A tryptophan on one of the target's helices is the landmark of this site: a broad aromatic surface that several parts of the binder lean on at once. The target is bacterial L-rhamnose mutarotase, an enzyme that interconverts the two ring forms of the sugar L-rhamnose. The binder is a 70-residue miniprotein.

Target sequence: MAESIRKAFVLKLKPDALEQYIHWHDNIWPELQQEIARQGIAEITLFQLDDMVFLHSRVTDAAAWTRLWNSDVHHRWGELMNPLMHYRDDGVVDSRELREIWHFTPAAAS
Starting binder: MKEIERLVKEGVERAYGNGGPVDFSAIEEYRKDAKKLRKEKKKKLSEEEYKKFLKELKKFGKKEFKNIYI

In silico complex, binder last:
């Protein structure tokens, strides 16, 4: 079957932003869900530790996230996210891509 | 201001100018360059001028760099 690419990021939240961050994801806009799918992001999981959010995703190609970030709906989503995110003094959101160092899928049991 | 605009626009071009995936190593180079500029300005500017410089740098960087989150 067609293989997918994994992409992962670590994001930093401002202090006390976690509850609101979870709230917005629990109430994610249907239009944003549609755009995520349209751009080829097949799966997103968010894990939290302290002020960090670790994002794991499965995507169709290496540019899928970039296309989402350029979309109008994501820009509007940013109005909700920007107050919650930590930004460095240089103005760039405190996000980093994670390097995949190992991947294993056992054969499906049948 | 002119230095801020040049720094940020060069960083954006390196990170996003290829039309494909974001170049995260270019973003890290921008962070290093921005840190160097902040250190230079801290030495040259008054405290009030430096606070204004930091605010302008952060504002312009937030405007020009992509929101890499969900």
């Amino acid at each position: 079957m067609a293989e997918s690419i994994r992409k992962a990021f670590v994001l930093k939240l401002k202090p006390d932003a976690l509850e609101q961050y979870i709230h917005w994801h629990d109430n994610i806009w249907p239009e944003l869900q549609q755009e995520i799918a349209r751009q080829g992001i097949a799966e997103i999981t968010l894990f939290q530790l302290d002020d960090m959010v670790f994002l794991h995703s499965r995507v169709t190609d290496a540019a899928a996230w970039t296309r989402l970030w350029n979309s109008d709906v994501h820009h509007r989503w940013g109005e909700l996210m920007n107050p919650l995110m930590h930004y460095r003094d240089d103005g760039v959101v405190d996000s980093r891509e994670l390097r995949e160092i190992w991947h294993f899928t056992p054969a499906a049991a049948s | 201001m002119k230095e801020i605009e040049r720094l940020v626009k060069e960083g954006v071009e390196r990170a996003y100018g290829n039309g494909g995936p974001v170049d995260f190593s270019a973003i890290e180079e921008y962070r290093k360059d921005a840190k160097k500029l902040r250190k230079e300005k801290k030495k040259k500017l008054s405290e009030e001028e430096y606070k204004k410089f930091l605010k302008e740098l952060k504002k312009f960087g937030k405007k020009e760099f992509k929101n890499i989150y969900i």

That tryptophan is the target's Trp69. In the starting design it meets the binder's Val22, Phe24 and Ile68, and accepts company from the backbone of the binder's Tyr69. Around it the binder's second helix, third helix and C-terminal tail (residues 65 to 70) share the work. Everything here, structures and outcomes alike, is computed by models, and no experiment has tested it. Each candidate below is compared with the parent, meaning the best design so far.

Q: The starting design is the first parent. What happens with L57F on the third helix and N67D in the tail?

A: The candidate ranks lower than the parent. Phe57 still rests against the target's Asp90, as Leu57 does, and Asp67 keeps the hydrogen bond that Asn67 makes to the target's Tyr87. The binder's Lys58 even gains a hydrogen bond to the backbone of Tyr87. The contacts therefore do not explain the drop, and the two mutations cannot be told apart.

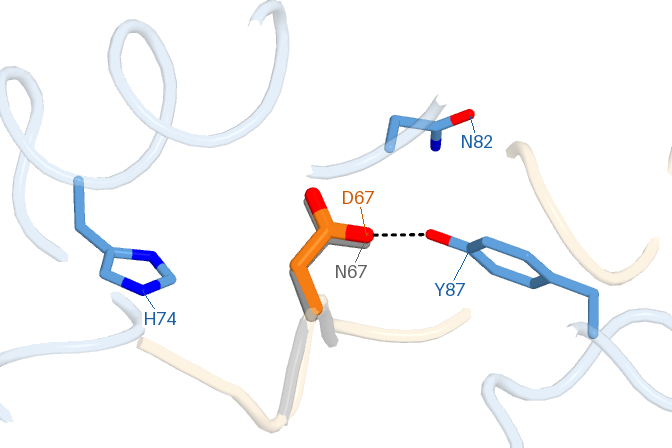
N67D, with the old side chain in gray, the new one in orange and the target's His74, Asn82 and Tyr87 in blue. Each close-up shows one of several predicted models, with close polar atoms joined by dashes; the discussion ignores those that don't recur across predictions.

Q: From the same parent, what do F24H on the second helix and I70T at the end of the tail do together?

A: Predicted affinity falls. Phe24 sits against the target's Phe9, Trp69 and Glu97; His24 keeps only Glu97, now with a hydrogen bond. Ile70 reaches the target's Leu32, Leu55 and Trp65 while its backbone bonds to Tyr21 and His25. Thr70 loses all of that and only grazes Trp69, His74, Trp77 and Met81. A likely reason is that both mutations put polar groups where greasy ones had greasy neighbors, though their shares are unknown.

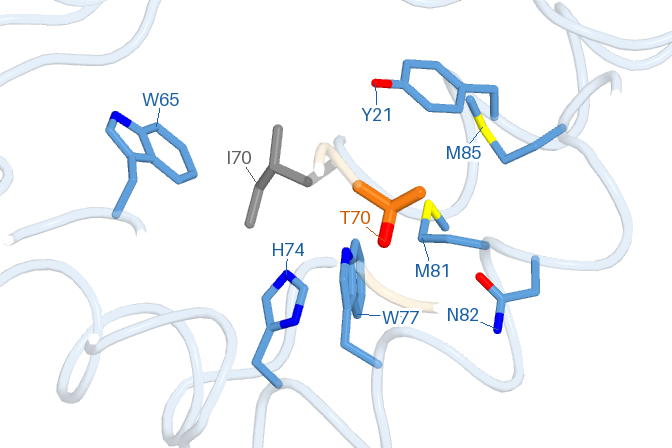
I70T, with the target's Tyr21, Trp65, His74, Trp77, Met81, Asn82 and Met85.

Q: The parent is still the starting design. What does the single mutation A34R, on the second helix, do?

A: It makes a much poorer predicted binder. Ala34 only brushes the target's Asp90, whereas Arg34 lies against it and hydrogen-bonds to the backbone of Asp89. The binder's Arg31 also gains a salt bridge with Asp90. Against this, the binder's Phe24 leaves the target's Trp69, and Tyr30 loses its hydrogen bond to the backbone of Asp90. Perhaps the long side chain crowds its neighbors, since the new charge pairing alone would suggest a gain.

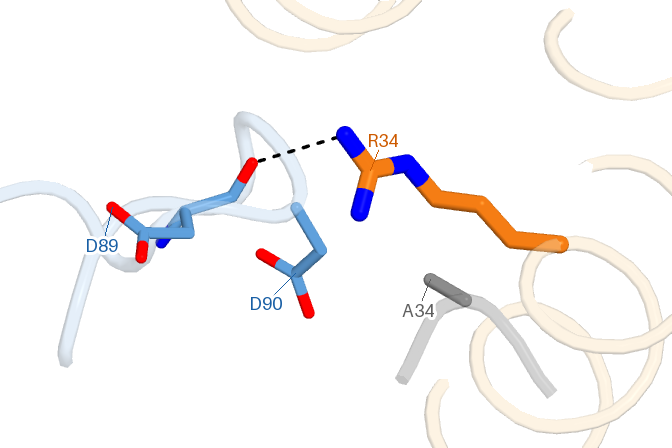
A34R, with the target's Asp89 and Asp90.

Q: The starting design remains the parent. How does it take K58D on the third helix with I70S in the tail?

A: Predicted affinity falls sharply. Lys58 lies along the target's Tyr87; Asp58 merely skims Arg88 and Gly91. Ser70 gives up Leu32, Leu55 and Trp65, and its backbone bonds to the target's Trp77 instead of Tyr21 and His25. Nearby, the binder's Ile68 loses its contacts with Ser95. Serine is probably too small and polar to replace isoleucine among greasy residues, but K58D may share the blame.

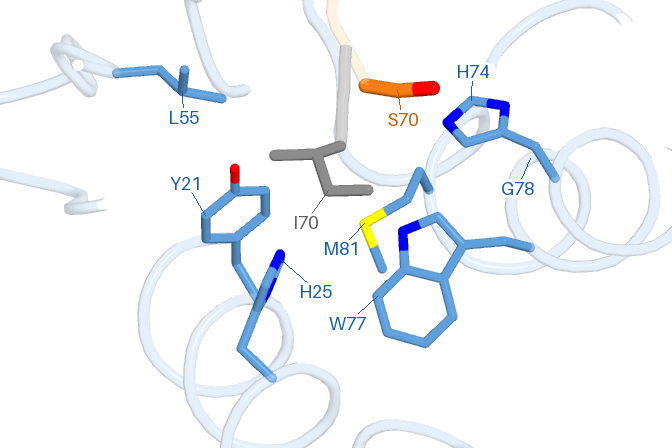
I70S, with the target's Tyr21, His25, Leu55, His74, Trp77, Gly78 and Met81.

Q: Again from the starting design, what follows from F24K on the second helix and Y69S in the tail?

A: This candidate ranks far lower. Lys24 forms a salt bridge with the target's Glu97 but abandons Phe9 and Trp69. Tyr69 is broadly buried against the target's Leu11, His74, Gly78, Met81, Met85 and Val93, with a hydrogen bond to Asn82. Ser69 keeps Leu11 and a backbone hydrogen bond to His74, and little else. The loss of two aromatic rings plausibly outweighs one new charge pair, but the pair of mutations hides which matters more.

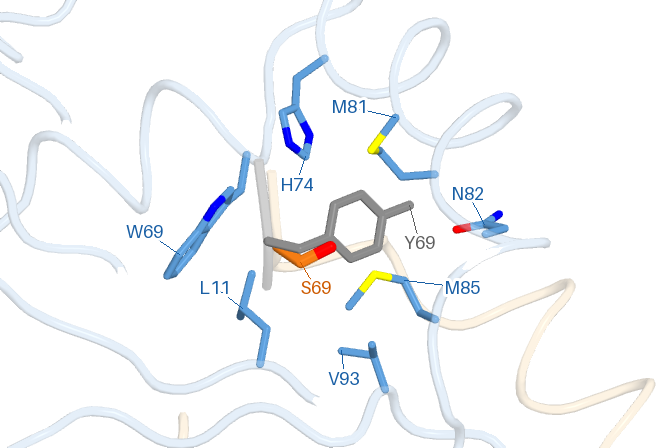
Y69S, with the target's Leu11, Trp69, His74, Met81, Asn82, Met85 and Val93.

Q: The parent has not changed. What does I70D do on its own?

A: The mutation gives a poorer predicted binder. Asp70 keeps the backbone hydrogen bonds to the target's Tyr21 and His25, and its side chain bonds to His74 and touches Met81. It loses Leu32, Leu55 and Trp65, however, and the binder's Ile68 lets go of Ser95. The likely cause is that a charged group is a bad exchange for a greasy one here, even with a new hydrogen bond.

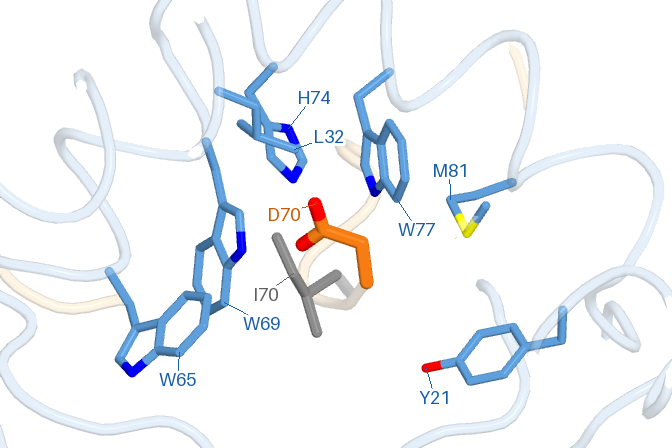
I70D, with the target's Tyr21, Leu32, Trp65, Trp69, His74, Trp77 and Met81.

Q: Still from the starting design, what does I68H in the tail do?

A: Predicted affinity rises, and the candidate carrying His68 becomes the new parent. His68 stays against the target's Trp69 and keeps its backbone hydrogen bond to Ser95. The binder's Ile27 now meets the target's Val92, and Ile70 reaches Ile36, while Arg31 loses its hydrogen bonds to the backbone of Val93 and Ser95. One plausible reason is that an aromatic ring suits the side of a tryptophan better than isoleucine does.

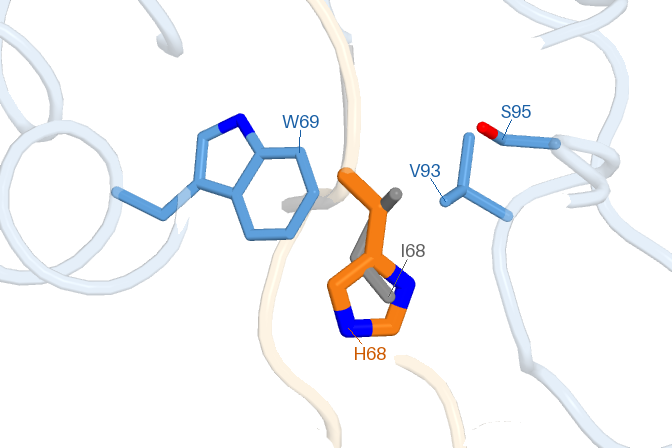
I68H, with the target's Trp69, Val93 and Ser95.

Q: With His68 in the parent, what do Y69H and I70F, next to each other in the tail, do?

A: The candidate is a better predicted binder than its parent, so both mutations are carried forward. Phe70 keeps the backbone hydrogen bonds to the target's Tyr21 and His25 and the contacts with Leu32, Ile36, Leu55 and Trp65, and adds His25, Ile28 and Ile44. His69 holds on to Leu11, Met81, Met85 and the hydrogen bond to Asn82, but gives up its side-chain contact with His74, Gly78 and Val93. The larger greasy ring at 70 probably fills its surroundings better; what Y69H adds is not isolated.

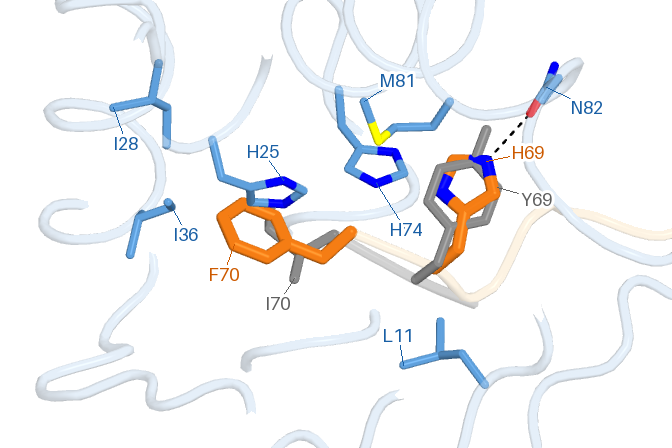
I70F and Y69H, with the target's Leu11, His25, Ile28, Ile36, His74, Met81 and Asn82.

Q: The parent now carries His68, His69 and Phe70. What does R38I, on the second helix, change?

A: Predicted affinity stays about the same, and the parent is kept. Arg38 rests on the target's Asp89, which Ile38 hardly meets. Meanwhile the binder's Arg31 gains a hydrogen bond to the backbone of Ser95. Arg38 seems to contribute little, despite its charge being opposite to that of Asp89.

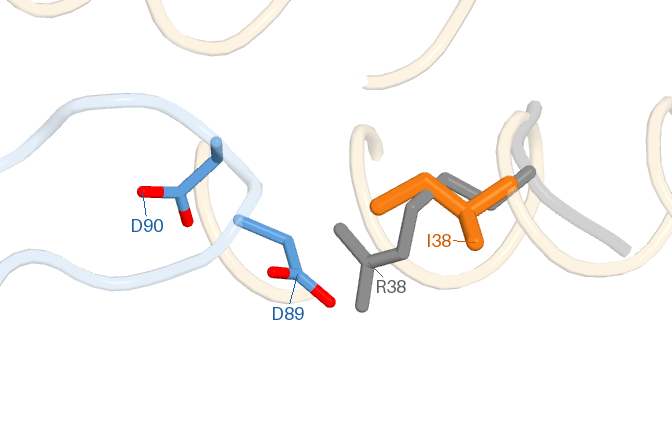
R38I, with the target's Asp89 and Asp90.

Q: From that same parent, what does K66I in the tail do?

A: The candidate ranks level with the parent, which stays in place. Lys66 hydrogen-bonds to the target's Asn70; Ile66 drops that bond and settles against Trp69. The binder's Arg31 also picks up a salt bridge with Asp90. A polar contact traded for a greasy one may simply balance out.

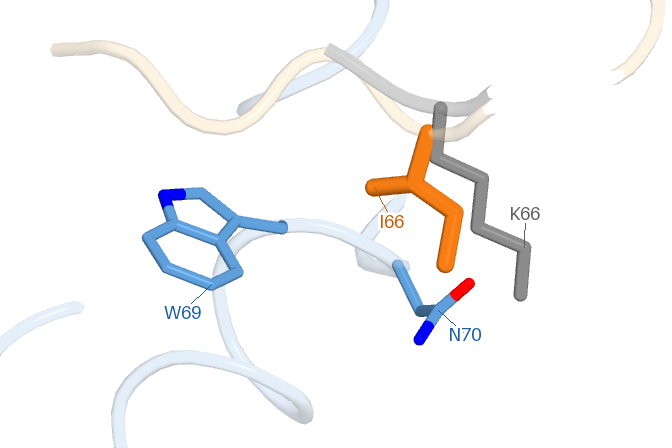
K66I, with the target's Trp69 and Asn70.

Q: The parent is unchanged. What do H68V and F70W do together in the tail?

A: Predicted affinity drops steeply. Val68 keeps both the target's Trp69 and the backbone hydrogen bond to Ser95. Trp70 keeps its backbone bonds to Tyr21 and His25 and most of its greasy neighbors, exchanging Leu32 for Leu46. The contacts alone do not account for so large a fall. Tryptophan's extra bulk may fit poorly, but the loss of His68's ring could count too.

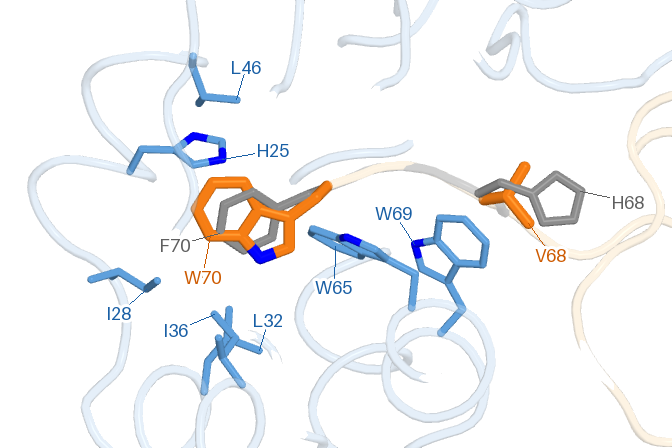
F70W and H68V, with the target's His25, Ile28, Leu32, Ile36, Leu46, Trp65 and Trp69.

Q: What if F70W is instead paired with A34S on the second helix, in the same parent?

A: Here too the candidate ranks far lower. Ser34 gains a hydrogen bond to the target's Asp90. Trp70 touches everything Phe70 does and also Leu46, Leu68 and Trp77, yet its backbone loses the bond to His25. More contact does not bring a better prediction, and excess size at 70 is again a reasonable suspicion, though A34S is not ruled out.

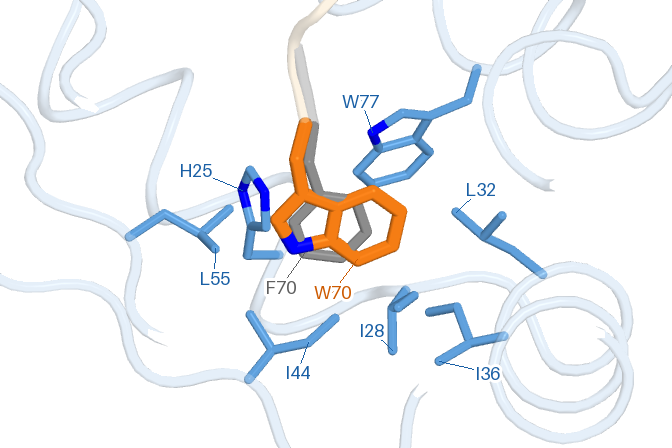
F70W, with the target's His25, Ile28, Leu32, Ile36, Ile44, Leu55 and Trp77.

Q: Returning to the same parent, what do N67F and F70Y do in the tail?

A: Together they make a far poorer predicted binder. Phe67 swaps the hydrogen bond to the target's Tyr87 for contact with Gly78, Met81 and Asn82, and the binder's His69 loses its own bond to Asn82. Tyr70 keeps most of the greasy contacts but loses Ile28 and the backbone bond to His25. Tyrosine's polar hydroxyl may be unwelcome among greasy side chains, but N67F could be as much to blame.

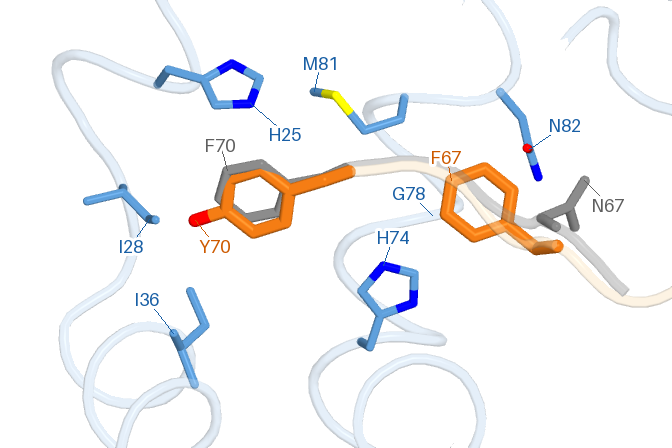
F70Y and N67F, with the target's His25, Ile28, Ile36, His74, Gly78, Met81 and Asn82.

Q: The parent still holds. What does R31P do in the middle of the second helix?

A: The candidate ranks far below the parent, and the model can no longer place it reliably on the target. In the parent, Arg31 lies against the target's Arg88, with Arg96 also close, so like charges face each other. Removing that charge might seem helpful, but proline tends to break helices, which is the likelier reason for the fall.

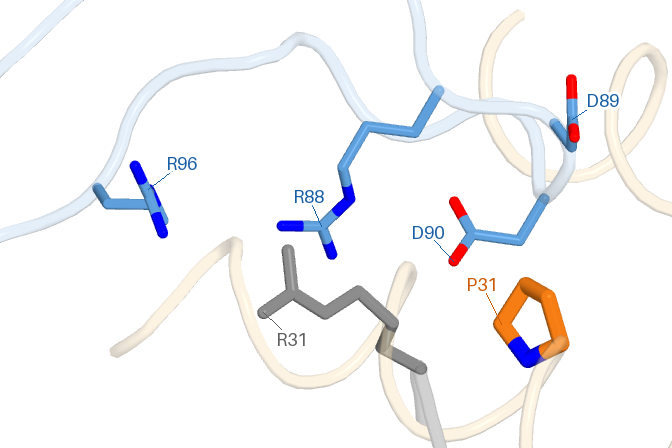
R31P laid onto the earlier design's pose, with the target's Arg88, Asp89, Asp90 and Arg96.

Q: Same parent: what do F24W on the second helix and F70A in the tail do?

A: Predicted affinity falls by a wide margin. Trp24 keeps the target's Phe9, Trp69 and Glu97 and adds a hydrogen bond to Glu97. Ala70 retains its backbone bonds to Tyr21 and His25, but of the greasy neighbors only Trp65 remains in touch. The binder's Val22 also loses Thr66. The likeliest reason is the space left by the missing ring, though F24W is not cleared.

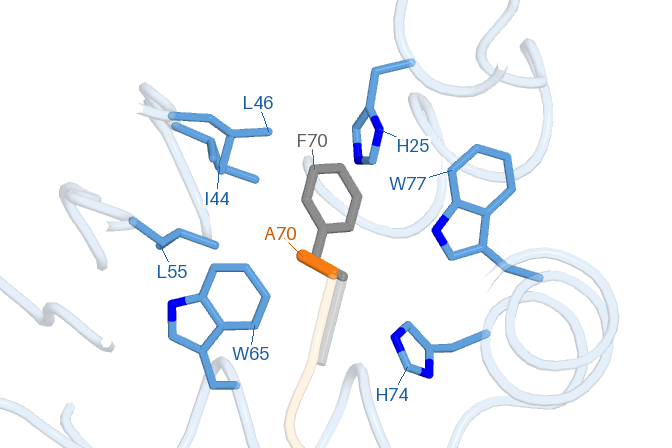
F70A, with the target's His25, Ile44, Leu46, Leu55, Trp65, His74 and Trp77.

Q: What does I27Y, on the second helix, do to the parent?

A: It ranks lower. Ile27 scarcely reaches the target's Val92, while Tyr27 lies firmly against it. The binder's His68 also gains contacts with Val93 and Ser95. Nothing in these contacts explains the decline.

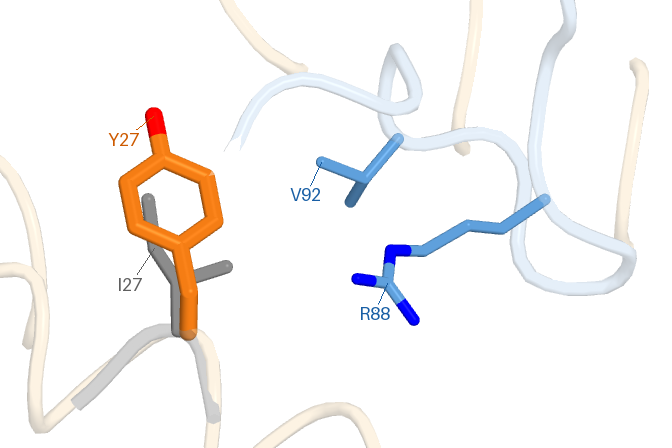
I27Y, with the target's Arg88 and Val92.

Q: And from the same parent, what do G61Y and K62L, side by side on the third helix, do?

A: The result is a far poorer predicted binder, with no dependable placement on the target. Gly61 sits lightly by the target's Asp90 and Gly91; Lys62 lies against Tyr87 and Gly91 and shares a backbone hydrogen bond with Gly91. A bulky ring in place of glycine probably crowds this close approach, but K62L is not separated from it.

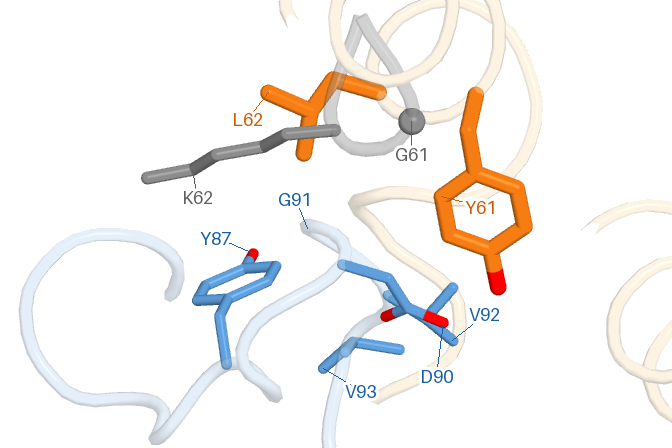
G61Y and K62L, with the target's Tyr87, Asp90, Gly91, Val92 and Val93.

Q: Which design ends up best?

A: It is the starting design with I68H, Y69H and I70F, and it ranks far higher than the start in predicted affinity.

Best design: MKEIERLVKEGVERAYGNGGPVDFSAIEEYRKDAKKLRKEKKKKLSEEEYKKFLKELKKFGKKEFKNHHF

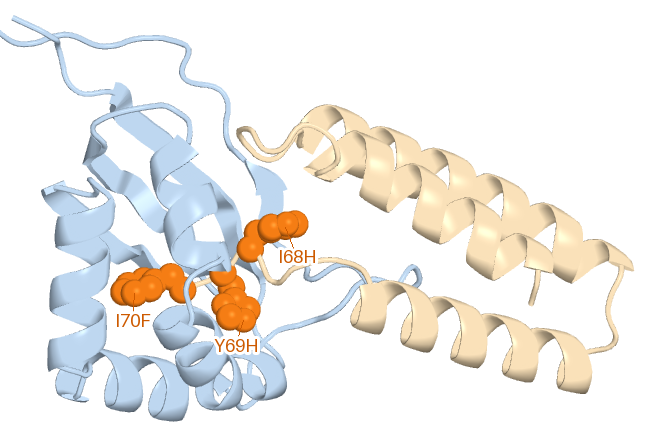
The whole final complex, with the target in pale blue, the binder in pale orange and the side chains that differ from the start as orange spheres.

Q: What does this target want from a binder?

A: The predictions favor a tail that ends in a greasy ring. Position 70 lies among the target's Ile28, Leu32, Ile36, Ile44, Leu55 and Trp65, and phenylalanine serves it best. Aspartate ranks lower on its own; threonine, serine, alanine, tyrosine and tryptophan all appear in losing pairs, so the case against each is less certain. Filling the space matters, but more contact is not always better.

At 68, beside the target's Trp69, histidine beats isoleucine in a clean comparison. At 69, a ring that reaches Leu11, Met81 and Met85 and bonds to Asn82 looks useful, though histidine's own effect there is untested. At 24, phenylalanine against Phe9 and Trp69 is the safe choice, since its replacements were tried only in pairs.

On the helices, the predictions favor keeping 34 small, leaving isoleucine at 27 and avoiding proline at 31. Glycine 61 and lysine 62 are best left together. Positions 38 and 66 tolerate isoleucine, which leaves them open to change. Above all, a new salt bridge or hydrogen bond is not enough to recommend a mutation if it costs the greasy contacts around it.